Interviewer: The target is a tetratricopeptide repeat family protein from a hydrothermal vent metagenome: MMRAADGGHSAAQNNIGLSYLHGLGTEKDDKKAFEWFDKSANQGFSYAQSELGMLYYDGKGIDKDIKLAKNWWLTAAMQEDEYAQFNLASLMLEQDDIKQAYYWFNRAMQNKHPDAEAALKLLKENYVE

The starting nanobody, numbered sequentially, is: QVQLVESGGALVQPGGSLRLSCAASGFTLRHFIMRWYRQAPGKEREWVAGMFVRVGLTSYEDSVKGRFTISRDDARNTVYLQMNSLKPEDTAVYYCNVFANGPYWGQGTQVTVSS

Designer: All structures and binding effects here are computed estimates, untested by experiment.

Interviewer: What does F99→L + A100→G do?

Designer: It is predicted to improve binding and becomes the parent sequence. In CDR3, F99 rests against the target's P114, whereas leucine only grazes P114 and D115, and the new glycine brushes P114. These faint contacts don't explain the gain.

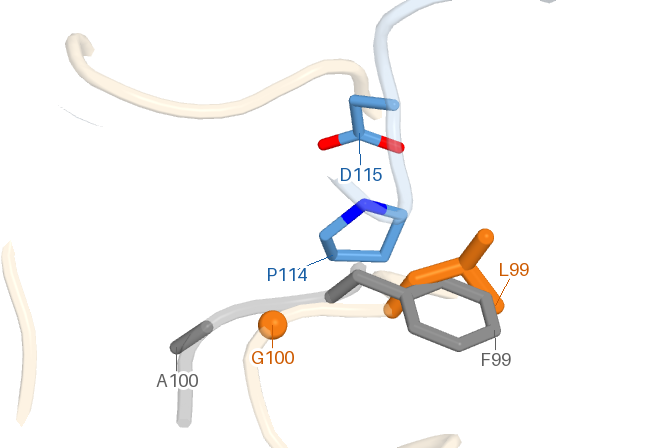
F99→L + A100→G near target P114 and D115, with old side chains gray, new ones orange and target residues blue. These views use one predicted model apiece and draw its polar contacts as dashes; the text counts only contacts that most of the models share.

Interviewer: And L57→Q + G100→R?

Designer: That is predicted to be very harmful, with no reliable pose. CDR2's L57 lies against the target's L123, N126 and Y127. Polar glutamine may suit that partly greasy patch poorly, or arginine may crowd the space by P114.

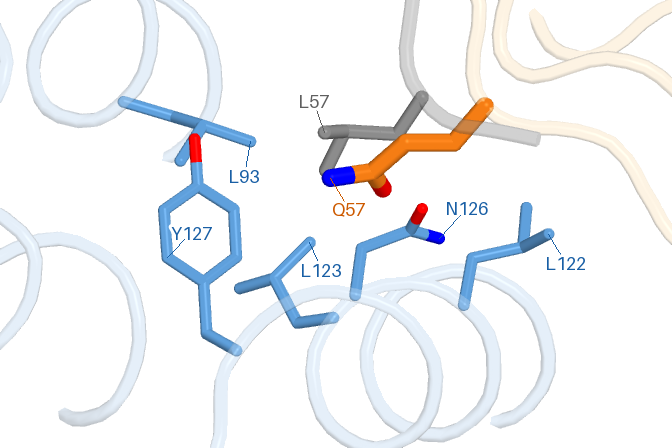
L57→Q among target L93, L122, L123, N126 and Y127.

Interviewer: How about F52→L + V55→A + L99→Y?

Designer: The candidate is predicted to improve binding and is carried forward. In CDR2, leucine keeps the target's F86 and F105 but gives up S90, L93 and A119, while alanine keeps L93 and loses E94. Y99 settles against target P114. The salt bridge to target E94 passes from binder R54 to R30, while binder I33 gains F86 and R54 gains W73. Smaller side chains may let the loops reseat, but no mutation can be credited alone.

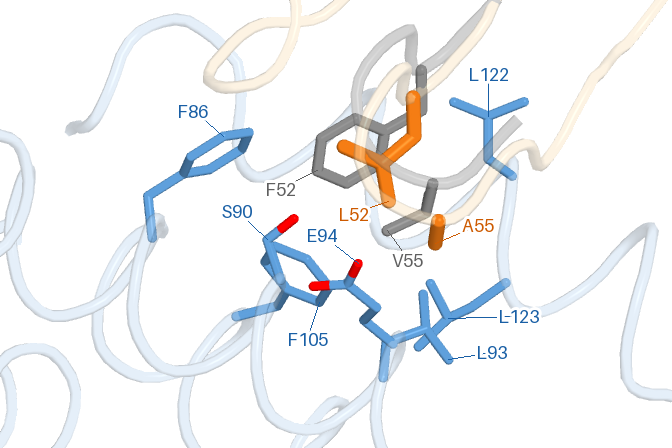
F52→L + V55→A near target F86, S90, L93, E94 and F105.

Interviewer: What about R35→L + Y99→I?

Designer: Predicted binding is severely impaired, and the pose is uncertain. CDR1's R35 forms a salt bridge with the target's D115, which leucine cannot do. That is a plausible cause, though the tyrosine against target P114 goes too.

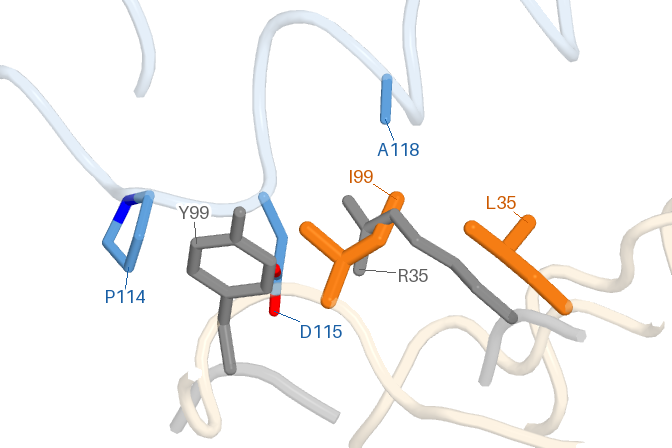
R35→L + Y99→I beside target P114, D115 and A118.

Interviewer: And R30→K + H31→F + A55→P?

Designer: These are predicted to be harmful. In CDR1, lysine pairs with the target's D58 instead of E94 and loses arginine's hydrogen bond to Y57. Phenylalanine reaches target W73, N87 and S90 but cannot keep histidine's hydrogen bond to D58. Proline still touches target L93. Binder I33 and L52 also lose F86 and F105 respectively, so the new contacts may come at the cost of hydrophobic packing elsewhere.

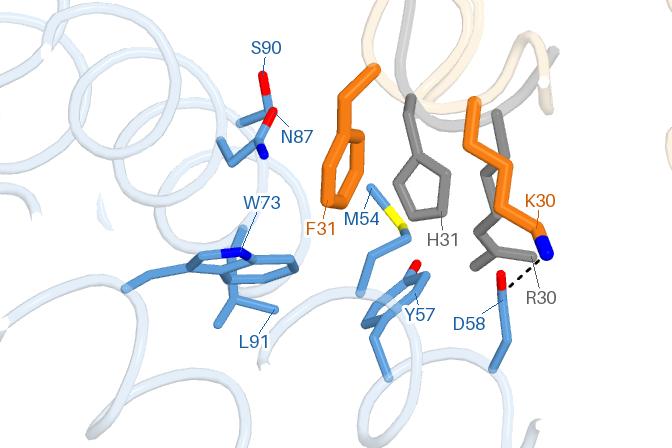
R30→K + H31→F near target Y57, D58, W73 and N87.

Interviewer: What happens with G50→N + L57→P?

Designer: The pair is predicted to be harmless but no better, so the parent sequence stays. CDR2's N50 leans on the target's L122, which glycine scarcely reaches. Proline trades target L122 and L123 for L93, keeping N126 and Y127, and binder T28 gains a hydrogen bond to D58. Gains and losses may cancel.

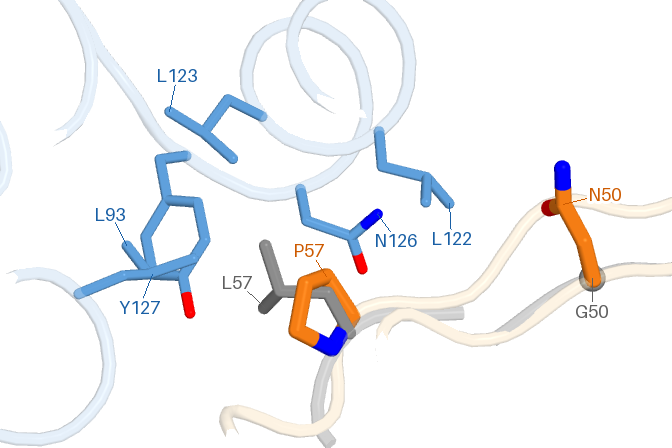
G50→N + L57→P by target L93, L122, N126 and Y127.

Interviewer: And G50→W + T58→F?

Designer: They are predicted to impair binding. Tryptophan covers the target's A118, K121 and L122, but binder I33 loses L122, and the backbone hydrogen bond from binder position 58 to target N126 disappears. The bulky rings may displace better contacts.

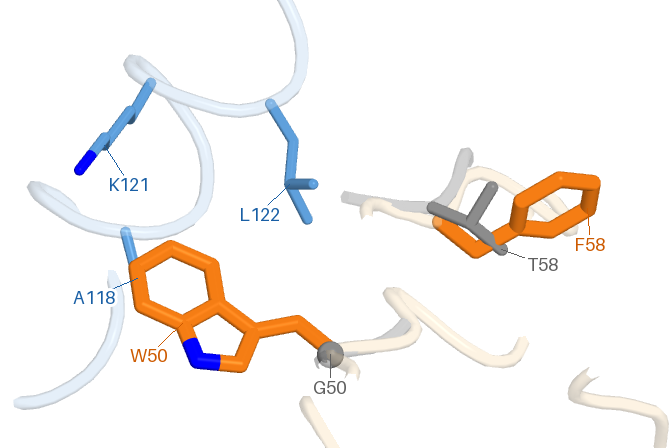
G50→W + T58→F near target A118, K121 and L122.

Interviewer: How does L52→E + L57→W fare?

Designer: It is predicted to be very harmful, leaving no dependable pose. Glutamate puts a charge where leucine meets the target's F86 and F105, a probably costly burial. Tryptophan may also be too large beside target L122 and L123.

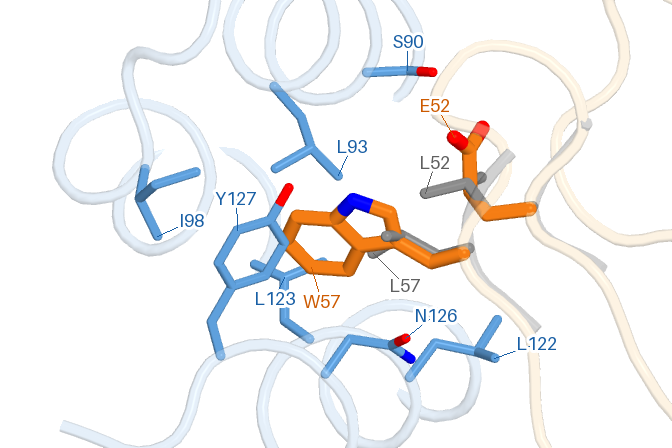
L52→E + L57→W laid onto the parent's pose, near target L93, L122, L123 and Y127.

Interviewer: What about M51→D + S59→R?

Designer: Again the prediction is severe harm, without a trustworthy pose. CDR2's S59 hydrogen-bonds to the target's E125, and arginine, despite its complementary charge, may be too long there. M51 hardly touches target L122, so aspartate might instead disturb the nanobody's own packing.

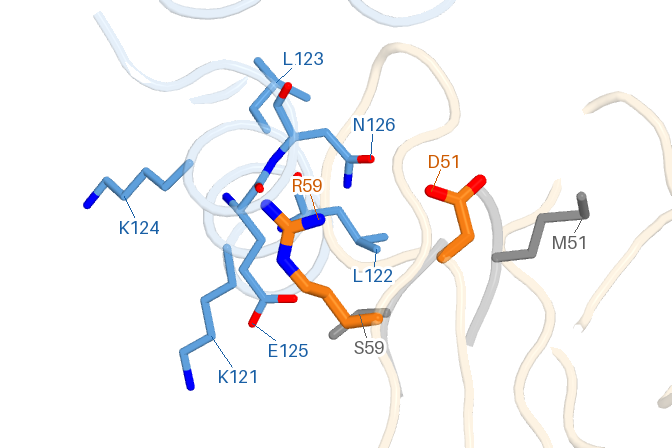
M51→D + S59→R laid onto the parent's pose, near target L122, E125 and N126.

Interviewer: And A55→K + T58→Y?

Designer: Predicted binding suffers greatly. Lysine keeps the target's L93 and adds a salt bridge to D96, and tyrosine retains the backbone bond to N126. But binder R30 loses its hydrogen bond to Y57, I33 loses L122, and L52 loses F86. The new charge pair apparently cannot compensate.

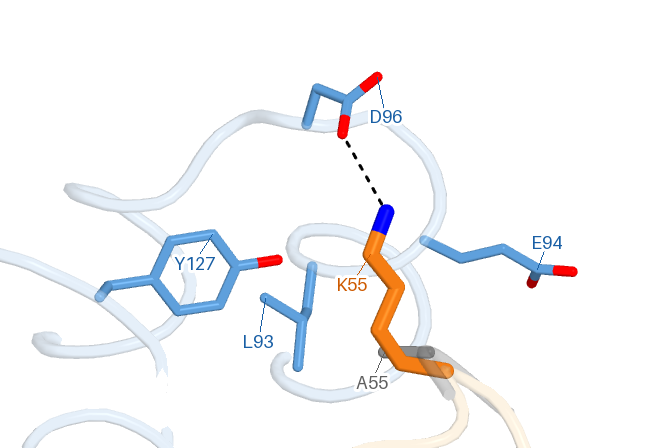
A55→K near target L93, E94 and D96.

Interviewer: What does T28→S + R30→I do?

Designer: It is predicted to be helpful and gives the new parent sequence. CDR1's S28 hydrogen-bonds to the target's D58, which threonine only skims. Isoleucine stays against target Y57, giving up arginine's hydrogen bond there and its salt bridge to E94. Binder R54 gains L91, and Y99 gains D115. Nonpolar packing may be enough at position 30, though the mutations aren't separated.

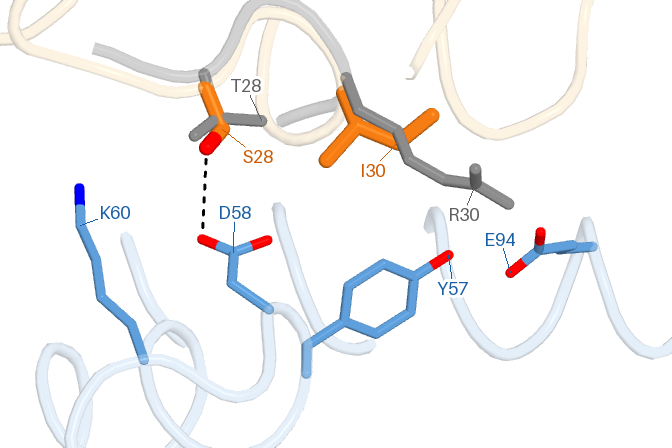
T28→S + R30→I beside target Y57, D58, K60 and E94.

Interviewer: And H31→W + L57→W?

Designer: The pair is predicted to impair binding sharply, with no clear pose. Binder H31 nestles among the target's M54, Y57 and W73 and hydrogen-bonds to D58, while binder L57 fits against L93, L122 and L123. Tryptophan could overfill either site.

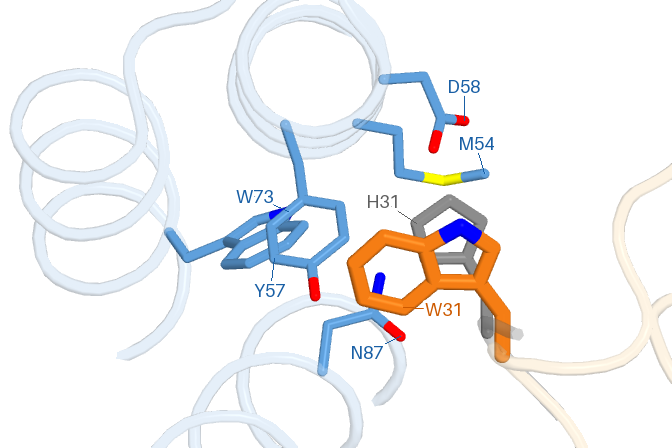
H31→W among target M54, Y57, D58 and W73.

Interviewer: How about L52→F + L57→P?

Designer: This is predicted to be very harmful, and the pose is unresolved. Yet the starting design has F52, and P57 is tolerated alongside N50. Perhaps enlarging the side chain against target F86 and F105 while shortening its neighbor against L122 and L123 upsets the loop's fit.

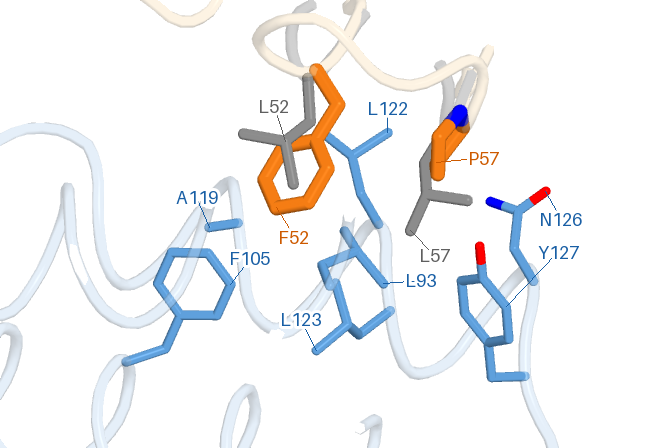
L52→F + L57→P near target L93, F105, L122 and L123.

Interviewer: And R35→N + L57→G?

Designer: A large loss of binding is predicted, with no convincing pose. Neutral asparagine cannot form the salt bridge to target D115, and glycine leaves no side chain for the patch around target L123. Either could be responsible.

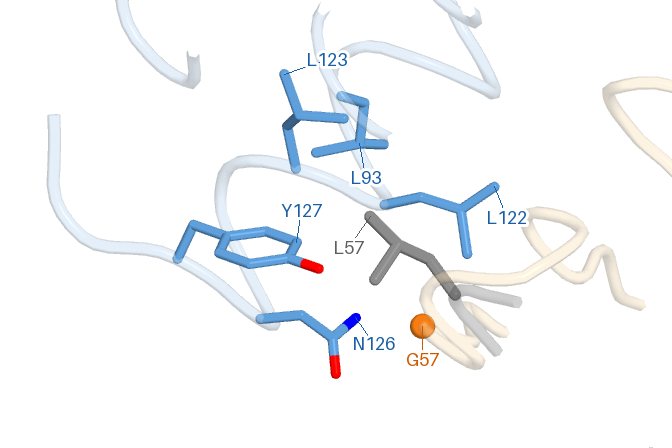
L57→G beside target L93, L122, L123, N126 and Y127.

Interviewer: What about R35→G + L57→P + S59→P?

Designer: It too is predicted to be very harmful and has no settled pose. The charge facing target D115 and the hydroxyl facing E125 both vanish, and the prolines may distort the backbone that binds N126.

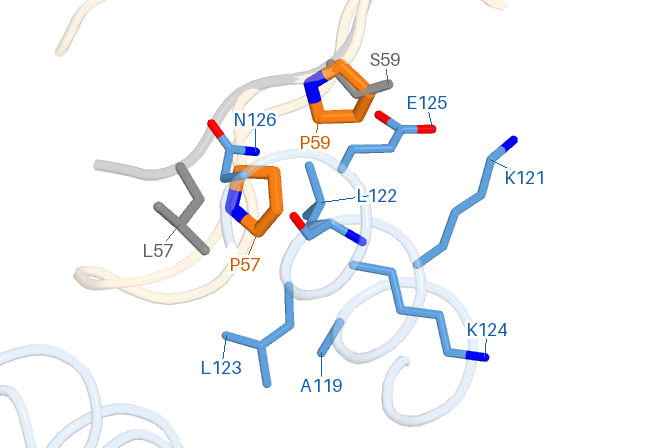
L57→P + S59→P laid onto the parent's pose, near target L122, E125 and N126.

Interviewer: And G26→L + L57→F + S59→P?

Designer: They are predicted to impair binding badly, leaving the pose in doubt. CDR1's G26 just brushes the target's H22, though leucine could strain that loop. Phenylalanine may crowd target L123 and Y127, and proline removes the hydroxyl that binds E125.

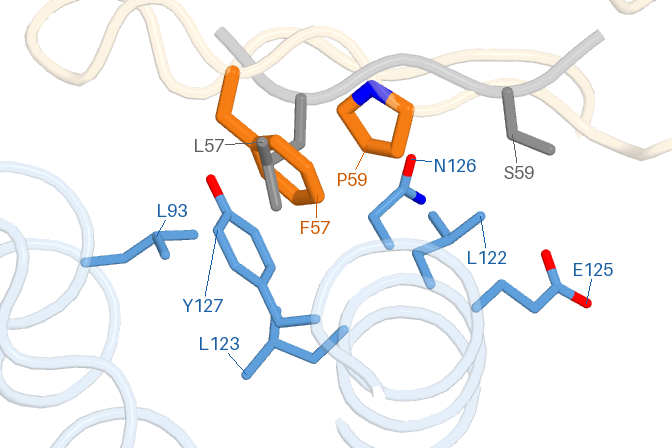
L57→F + S59→P near target L123, E125, N126 and Y127.

Interviewer: Which design comes out best?

Designer: The one carrying T28→S + R30→I + F52→L + V55→A + F99→Y + A100→G, predicted to bind far better than the start, with a confidently modeled interface: QVQLVESGGALVQPGGSLRLSCAASGFSLIHFIMRWYRQAPGKEREWVAGMLVRAGLTSYEDSVKGRFTISRDDARNTVYLQMNSLKPEDTAVYYCNVYGNGPYWGQGTQVTVSS

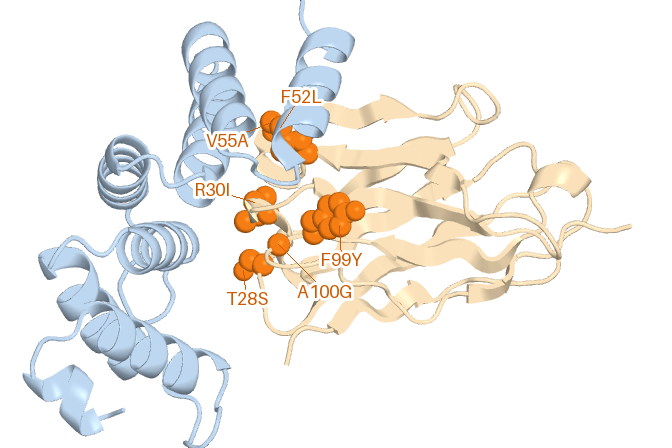
The whole final complex, with the target pale blue, the binder pale orange and changed side chains as orange spheres.

Interviewer: What does this target want from a binder?

Designer: The predictions favor modest nonpolar side chains on its helices: binder I30 on target Y57, I33 on F86 and L122, L52 on F86 and F105, A55 on L93, and L57 by L122, L123 and Y127. Binder R54 stretches across target Y57, W73 and L91 and hydrogen-bonds to N87 and S90.

They also favor polar partners for the target's acids: binder S28 and H31 for D58, R35 for D115, and S59 for E125. Binder Y99 rests on D115, and T58's backbone binds N126.

They disfavor candidates that replace R35 or S59, put large rings at binder positions 31, 50, 57 or 58, or add charge at 52 or 55. Since mutations always come in combination, each individual preference remains an inference.